# Side-chain swaps in an antibody Fv against a Bacillales DUF5634 family protein

Target sequence: MEFQSREEVIRDLQKQMPSIMDEFDVEEIGVYEEEGEGNHYYMGYTVRKNGHVYMINTPYVKNDKKELTQAEETWTIQEEEGESKGYRSLNEVFQKINEKTLH

Starting Fv sequence: VH: QVQLVESGPEMRKPGESLKISCKTSGYRLVNEYIAWVRQLPGKGLQWMGIISLYDSDARYHPSVQGHVTMSTDSSLTTAYLQWSSLKASDTGIYYCARLIGSRDGFFYVASWGQGTLVTVSS VL: DIQLTQSPDSLAVSLGERATINCKSSQSLYSSDYNINFLAWYQHKSGQPPKLLFFWASRRKSGVSDRFSGSGSGTDFTLTIDNLQAEDVALYYCQHNLGGKGNFGQGTKLEIK

This is the structural model for those sequences.
């Protein structure tokens, strides 16, 4: 289990943004983070696609030094109407988002 | 869609104070910054500085350091630009811009405000 | 301090022709950490806010015509406008944002010949 600083996790997420914008044709992308209860932390992206906003994130845990490691390797999609969990990759996340926008 | 709404036009005399605002709306992005960019009469666009919407850390361009103050509200949804003592040379249009990125220059523009006209004359 | 110098300061181009605007940086804008160049291009028409055309040197902002292209790396960058239209009359600026500073070039005025 490898721990990273919050800043290192943000940099790793940002490094993927150009390829995410290319591969999934998103309009806007930014880093999403939210502190949870106890030692839980959530990090990922906020994206705008086809006029809709989605928060897509994975859970992290903090150690005593406030460093982060992934608690699970699955993504959650959050939007104003609710959330769905259990996506194993960004490909699965965006396949689901595309279904919502294409019908 | 995230929108930036700036406060309305202002008229002031030299030496007066002023605080203008840039309100964000839409969805919350915790890694966002507001830049202030101005255009003085007959001049090009000038970067004034940047403030973080999540911790209020501000960085100023040297040309305006000490002359203006950038701040945020307690909810971190509104950015402010203020002068304690305006000069006639401050007359211009002031834009806020929402940036997404990091402190090391990984920025791109998400949206611009409509601009605030500030007129400073006797 | 990173300085951006645009050339030319102004140009006039006939409708349907190509306009070319250059931006030279006093220091490299390339980041190996992100594998991108920290340079943006803007169009600014009177009475409107600036409009982002390109970020990361060559990535087109959504909604920008494919007649526009951005290219270059390191210290030398180019904005090209093909098949020039009347609505392209504007001021054009490059901007760096390396190191958290967002200095603009001096601007280039584009007019119809």
């Amino acid at each position: 289990m490898e721990f990273q600083s919050r800043e290192e996790v943000i940099r790793d997420l940002q490094k993927q943004m150009p390829s995410i914008m290319d591969e999934f044709d998103v309009e806007e992308i930014g880093v999403y983070e939210e502190e949870g209860e106890g030692n839980h932390y959530y990090m990922g992206y906020t994206v705008r696609k086809n006029g809709h906003v989605y928060m897509i994130n994975t859970p992290y845990v903090k150690n005593d030094k406030k460093e982060l490691t992934q608690a699970e390797e699955t993504w959650t999609i959050q939007e104003e109407e609710g959330e769905s969990k259990g996506y194993r990759s960004l490909n699965e996340v965006f396949q689901k988002i595309n279904e919502k926008t294409l019908h | 869609q995230v929108q930036l709404v700036e406060s309305g036009p202002e008229m002031r005399k030299p030496g007066e104070s002023l605080k203008i605002s840039c309100k964000t709306s839409g969805y919350r992005l915790v890694n966002e910054y507001i830049a202030w960019v101005r255009q003085l009469p007959g001049k090009g666009l000038q970067w004034m500085g940047i403030i973080s919407l999540y911790d209020s850390d501000a960085r100023y361009h040297p040309s305006v350091q000490g002359h203006v103050t950038m701040s945020t509200d307690s909810s971190l949804t509104t950015a402010y630009l203020q002068w304690s003592s305006l000069k006639a040379s401050d007359t211009g249009i002031y834009y806020c811009a929402r940036l997404i990125g990091s402190r090391d220059g990984f920025f791109y523009v998400a949206s611009w405000g409509q601009g605030t006209l500030v007129t400073v004359s006797s | 301090d990173i300085q951006l110098t645009q050339s030319p300061d102004s140009l006039a181009v006939s409708l349907g022709e190509r306009a070319t605007i250059n931006c030279k940086s006093s220091q490299s804008l390339y980041s190996s950490d992100y594998n991108i160049n920290f340079l943006a291009w803007y169009q600014h028409k009177s009475g409107q806010p600036p409009k982002l055309l390109f970020f990361w040197a060559s990535r087109r902002k959504s909604g920008v015509s494919d007649r526009f292209s951005g290219s270059g790396s390191g210290t030398d960058f180019t904005l090209t406008i093909d098949n020039l239209q009347a609505e392209d009359v504007a001021l054009y600026y490059c901007q760096h944002n390396l190191g958290g500073k967002g200095n603009f070039g001096q601007g280039t005025k584009l007019e119809i010949k």

The site combines a helical face, running from Arg6 to Asp22, with strand residues including Glu27 through Val31, Glu33, Thr46, Arg48 and Val53. Binder residues are always marked HC (heavy chain) or LC (light chain), and unmarked residues are the target's. Numbering is sequential along each chain, not a standard antibody scheme.

All structures and binding effects here come from prediction, not from experiment. Each step is compared with the template, the best design so far.

## Step 1: LC Tyr34Arg and LC Arg59Lys

What follows from arginine in place of LC Tyr34 (CDR-L1) and lysine in place of LC Arg59 (CDR-L2)?

Result: The pair is predicted to diminish binding, so the template stays. The tyrosine lies against Gln14 and Lys15, and the original arginine forms a salt bridge with Asp22. The variant cannot be placed reliably, leaving its contacts unknown.

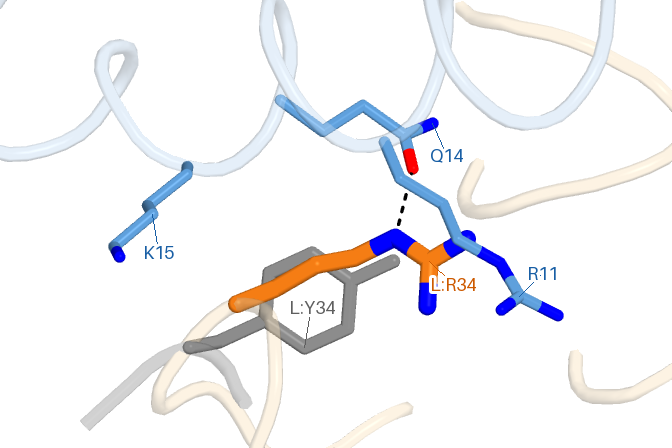
Arginine in place of LC Tyr34 near Arg11, Gln14 and Lys15, with the old side chain gray, the new one orange and target residues blue. Dashes in these pictures mark polar contacts in a single prediction; a bond that most other predictions lack is treated as absent in the text.

## Step 2: HC Leu29Phe

How does phenylalanine in place of HC Leu29 (CDR-H1) fare?

Result: It is predicted to boost binding, and this design becomes the template. Leucine touches Thr46, while phenylalanine also covers Ile29 and Gly30. A broad ring plausibly suits the flat patch at a glycine. The gain comes despite losing a salt bridge between HC Arg98 and Glu28.

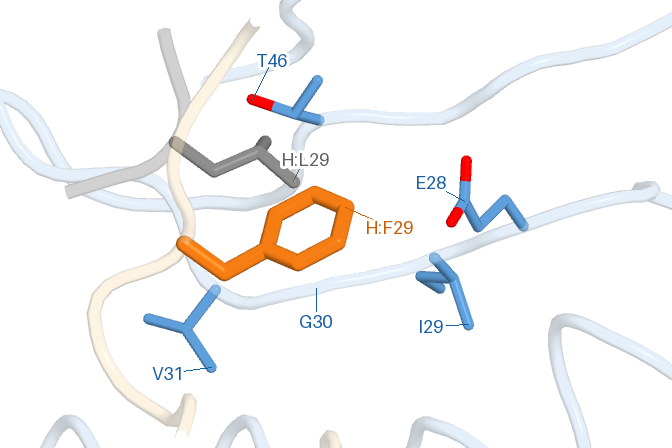
Phenylalanine in place of HC Leu29, with Ile29, Gly30 and Thr46.

## Step 3: LC Asp33Asn and LC Tyr34Met

What about asparagine in place of LC Asp33 and methionine in place of LC Tyr34, both in CDR-L1?

Result: This variant is expected to be a weaker binder and is dropped. Neutral asparagine trades a salt bridge with Arg11 for a hydrogen bond to its backbone. Methionine keeps Gln14 but exchanges Lys15 for Pro18. The pose shifts, and either swap could be responsible.

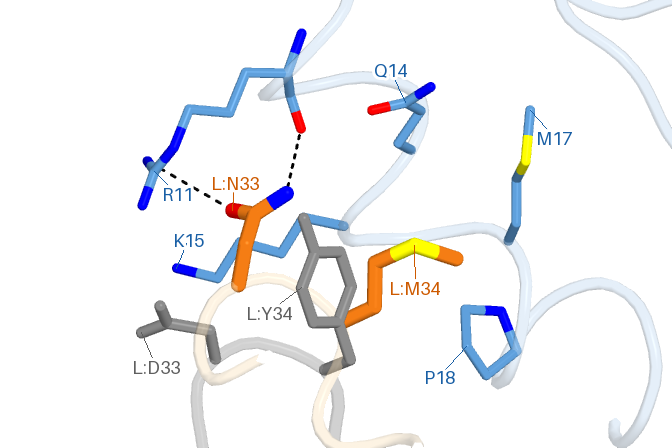
Asparagine and methionine at LC 33 and 34, with Arg11, Gln14, Lys15 and Pro18.

## Step 4: HC Tyr27Asn and LC Phe55Tyr

What happens with asparagine in place of HC Tyr27 (CDR-H1) and tyrosine in place of LC Phe55 (framework)?

Result: The combination is predicted to be deleterious and is set aside. HC Tyr27 hydrogen-bonds to Glu28 and Arg48. In a shifted pose, the shorter asparagine keeps a backbone hydrogen bond with Arg48 and packing on Val53, but loses Glu28. LC Tyr55 only grazes Met21, which phenylalanine rests against.

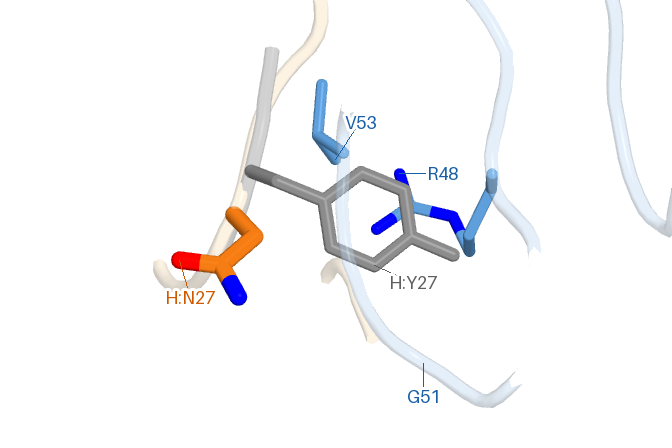
Asparagine in place of HC Tyr27 near Arg48 and Val53, with the old binder overlaid on the new pose.

## Step 5: HC Tyr27Thr

What does threonine in place of HC Tyr27 do?

Result: It is predicted to diminish binding sharply, and tyrosine stays. Threonine still meets Val53 but loses the hydrogen bonds to Glu28 and Arg48, probably because its hydroxyl sits too near the backbone to reach them. The HC Arg98 salt bridge returns without rescuing the design.

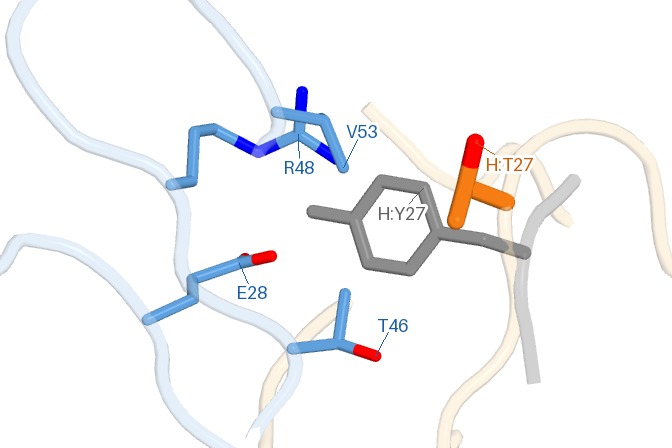
Threonine in place of HC Tyr27, with Glu28, Arg48 and Val53.

## Step 6: HC Val30Ile and LC Tyr34Phe

How do isoleucine in place of HC Val30 (CDR-H1) and phenylalanine in place of LC Tyr34 perform?

Result: A much weaker binder is expected, so neither is kept. Valine contacts Ile10, Val31 and Glu33 and pairs backbone to backbone with Val31, whereas isoleucine just brushes Glu33 as the pose moves. Phenylalanine keeps Gln14 and Lys15 and adds Arg11. The losses suggest crowding at HC 30, though that swap is not tested alone.

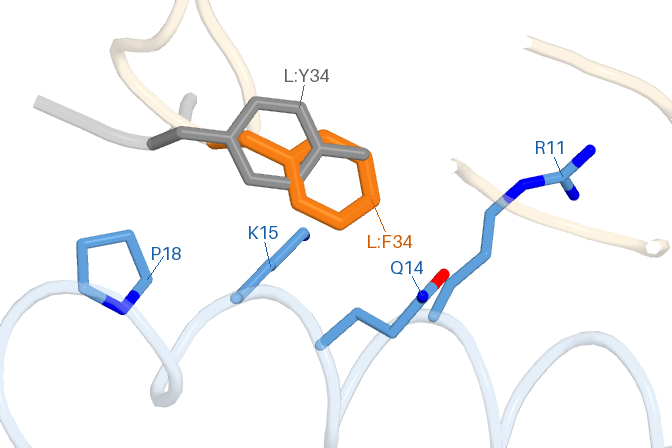
Phenylalanine in place of LC Tyr34, with Arg11, Gln14 and Lys15.

## Step 7: LC Ile36Val

What is the effect of valine in place of LC Ile36 (CDR-L1)?

Result: The swap is predicted to be neutral, and the template is unchanged. Both side chains rest on Pro18, so isoleucine's extra carbon appears dispensable.

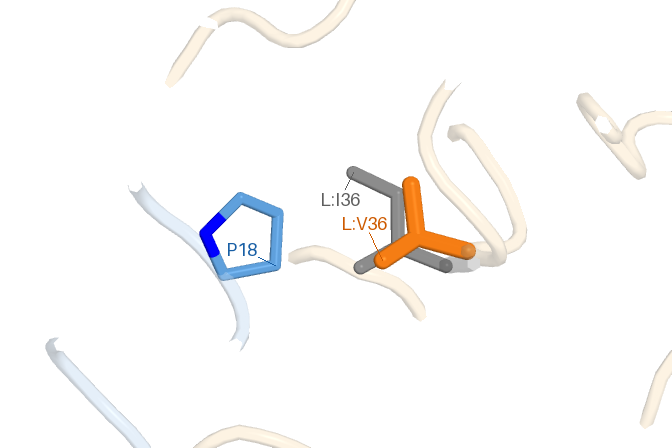
Valine in place of LC Ile36, beside Pro18.

## Step 8: HC Phe29Ile and LC Tyr34Thr

What comes of isoleucine in place of HC Phe29 and threonine in place of LC Tyr34?

Result: The pair is predicted to be strongly deleterious and is discarded. Isoleucine meets Thr46 and Val53 but leaves Ile29 and Gly30, while threonine retains Gln14 and Lys15 and adds Arg11. The pose shifts, breaking the HC Val30 backbone bond to Val31. Losing either ring could contribute.

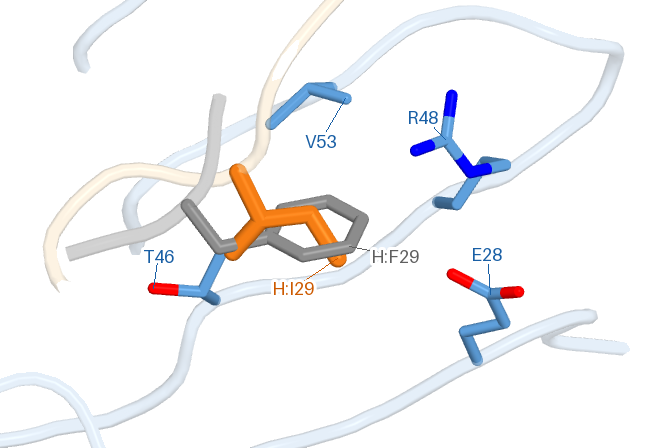
Isoleucine in place of HC Phe29 near Thr46 and Val53, with the old binder overlaid on the new pose.

## Step 9: HC Tyr27Trp

How does tryptophan in place of HC Tyr27 compare?

Result: It is expected to be a far weaker binder and is not adopted. Tryptophan lies on Thr46 and Val53 but hydrogen-bonds to neither Glu28 nor Arg48. Together with threonine, it suggests that this position needs a hydroxyl at the end of a long side chain, which bulk cannot replace.

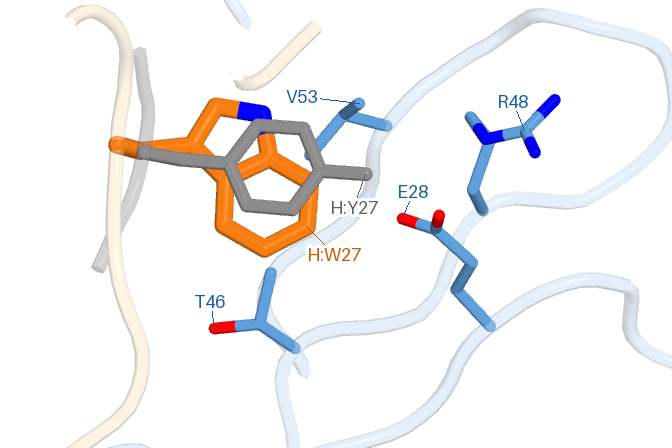
Tryptophan in place of HC Tyr27, with Glu28, Thr46, Arg48 and Val53.

## Step 10: HC Gly105Tyr

What changes with tyrosine in place of HC Gly105 (CDR-H3)?

Result: Predicted binding is about the same, so glycine stays. Neither residue makes lasting contact with the target. Neighboring HC Asp104 loses its salt bridge to Arg11 with no evident net cost.

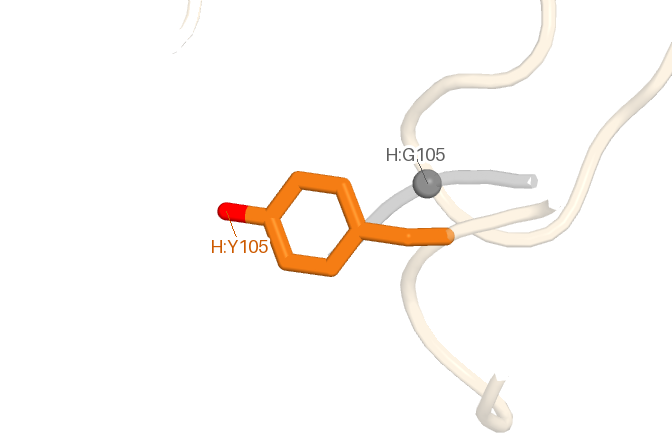
Tyrosine in place of HC Gly105, with no target residue near enough to show.

## Step 11: HC Phe29Leu and LC Arg59Asn

What follows from leucine in place of HC Phe29 and asparagine in place of LC Arg59?

Result: These swaps are predicted to diminish binding greatly and are dropped. No dependable pose emerges. Leucine undoes step 2, and short, neutral asparagine cannot reproduce the arginine's salt bridges to Asp22 and Asp25 in the template. Both changes may matter.

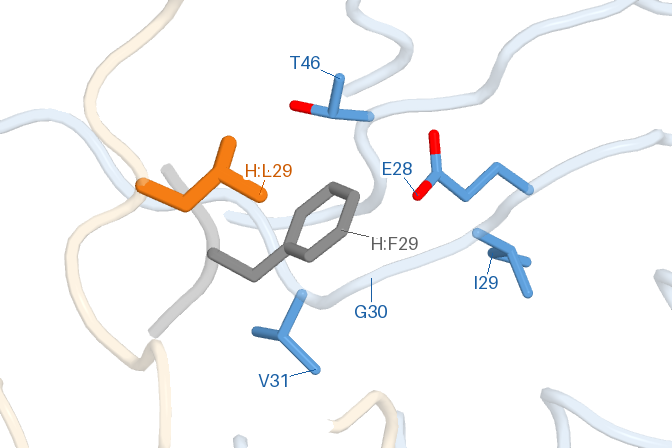
Leucine in place of HC Phe29 near Ile29, Gly30 and Thr46, with the variant overlaid on the earlier pose.

## Step 12: HC Asn31Val and LC Trp56Ile

How do valine in place of HC Asn31 (CDR-H1) and isoleucine in place of LC Trp56 (CDR-L2) fare?

Result: The variant is expected to be a much weaker binder, and the template stands. Asparagine hydrogen-bonds to the backbone of Val31, which valine's side chain cannot do. Tryptophan spans Pro18 and Met21. The pose shifts and neither replacement holds a contact, so their effects cannot be separated.

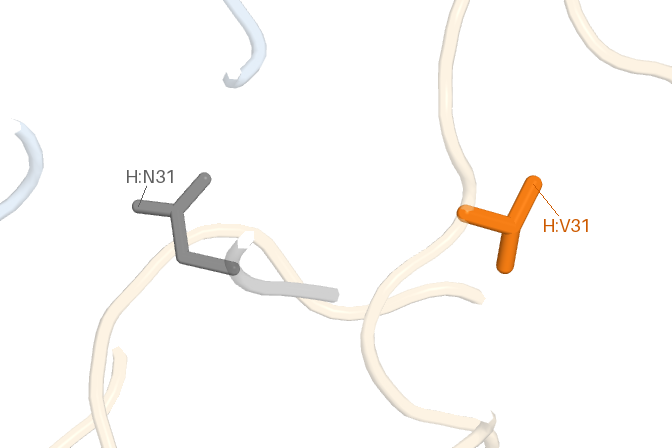
Valine in place of HC Asn31, with the old binder overlaid on the new pose and no target residue near enough to show.

## Step 13: HC Ser102Leu and LC Ile36Tyr

What about leucine in place of HC Ser102 (CDR-H3) and tyrosine in place of LC Ile36?

Result: Together they are predicted to be highly deleterious, and neither carries forward. Leucine packs against Gln14, which serine only skims, and tyrosine keeps Pro18. Elsewhere, HC Asp104 loses Arg11 and HC Phe107 loses Met17. Added bulk may disturb CDR-H3, but the contacts do not clearly explain so large a drop.

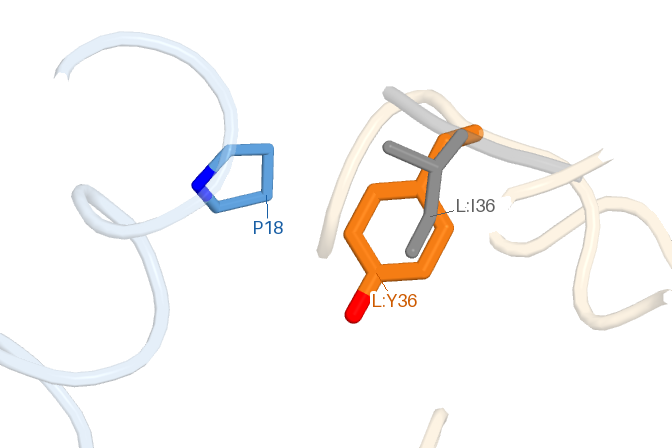
Tyrosine in place of LC Ile36, beside Pro18.

## Step 14: HC Asn31Asp and HC Ala110Leu

What do aspartate in place of HC Asn31 and leucine in place of HC Ala110 (CDR-H3) do?

Result: The pair is predicted to be beneficial, and both enter the template. Aspartate keeps the hydrogen bond to the Val31 backbone, adds one to Gln14 and touches Gly30, so its carboxylate seems to link strand and helix. Leucine packs against Glu28, which alanine hardly reaches, and HC Ile100 gains contact with Gly30. Neither swap can be credited alone.

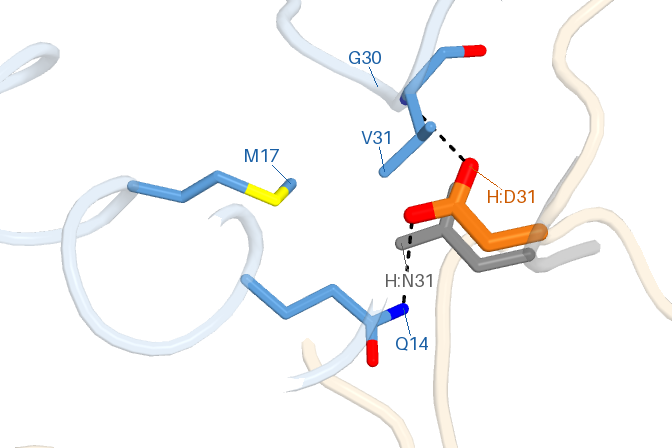
Aspartate in place of HC Asn31, with Gln14, Gly30 and Val31.

## Step 15: LC Ser62Thr

What is the effect of threonine in place of LC Ser62 (CDR-L2)?

Result: It is predicted to be neutral, and serine stays. Threonine's extra methyl turns a glancing contact with Glu27 into a fuller one, which apparently counts for little.

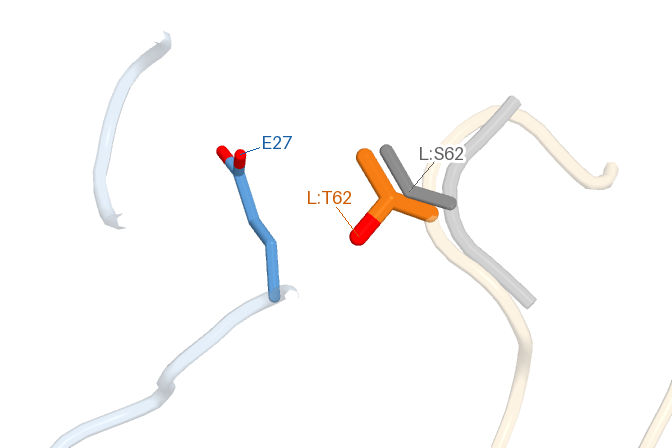
Threonine in place of LC Ser62, beside Glu27.

## Step 16: LC Tyr34Asp

How does aspartate in place of LC Tyr34 perform?

Result: It is predicted to diminish binding severely and is not kept. No reliable pose is found. Although Arg11 and Lys15 offer positive charge nearby, a short carboxylate probably cannot replace the ring's packing against Gln14 and Lys15.

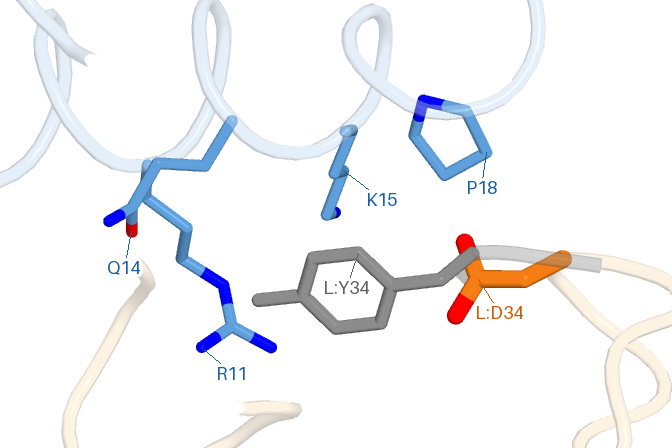
Aspartate in place of LC Tyr34 near Arg11, Gln14 and Lys15, with the variant overlaid on the earlier pose.

## The final design

The best design is the template from step 14, carrying HC Phe29, HC Asp31 and HC Leu110. It is expected to be a far stronger binder than the start, and its interface is modelled with confidence.

Final Fv sequence: VH: QVQLVESGPEMRKPGESLKISCKTSGYRFVDEYIAWVRQLPGKGLQWMGIISLYDSDARYHPSVQGHVTMSTDSSLTTAYLQWSSLKASDTGIYYCARLIGSRDGFFYVLSWGQGTLVTVSS VL: DIQLTQSPDSLAVSLGERATINCKSSQSLYSSDYNINFLAWYQHKSGQPPKLLFFWASRRKSGVSDRFSGSGSGTDFTLTIDNLQAEDVALYYCQHNLGGKGNFGQGTKLEIK

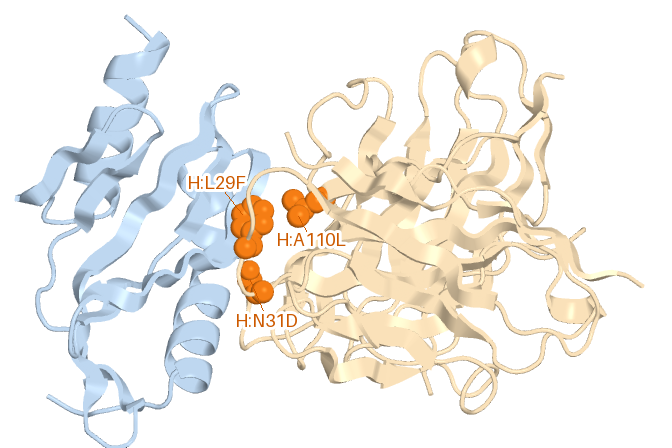
The final complex, with the target pale blue, the binder pale orange and side chains that differ from the start as orange spheres.

## What this target wants from a binder

On the strands, the predictions favor tyrosine at HC 27, hydrogen-bonding to Glu28 and Arg48, and phenylalanine at HC 29, covering Ile29, Gly30 and Thr46. HC Val30 supplies backbone pairing with Val31. Aspartate at HC 31, reaching Gln14, and leucine at HC 110, against Glu28, are favored as a pair.

On the helical face, they favor tyrosine at LC 34 against Gln14 and Lys15, and isoleucine or valine at LC 36 on Pro18. The model also retains aromatic LC Phe55 and LC Trp56 around Met21, acidic LC Asp33 opposite Arg11, and LC Arg59 opposite Asp22, though these four are changed only in paired swaps.

The clearest things to avoid are threonine or tryptophan at HC 27 and aspartate at LC 34. Extra bulk at HC 105 or LC 62 brings no predicted gain.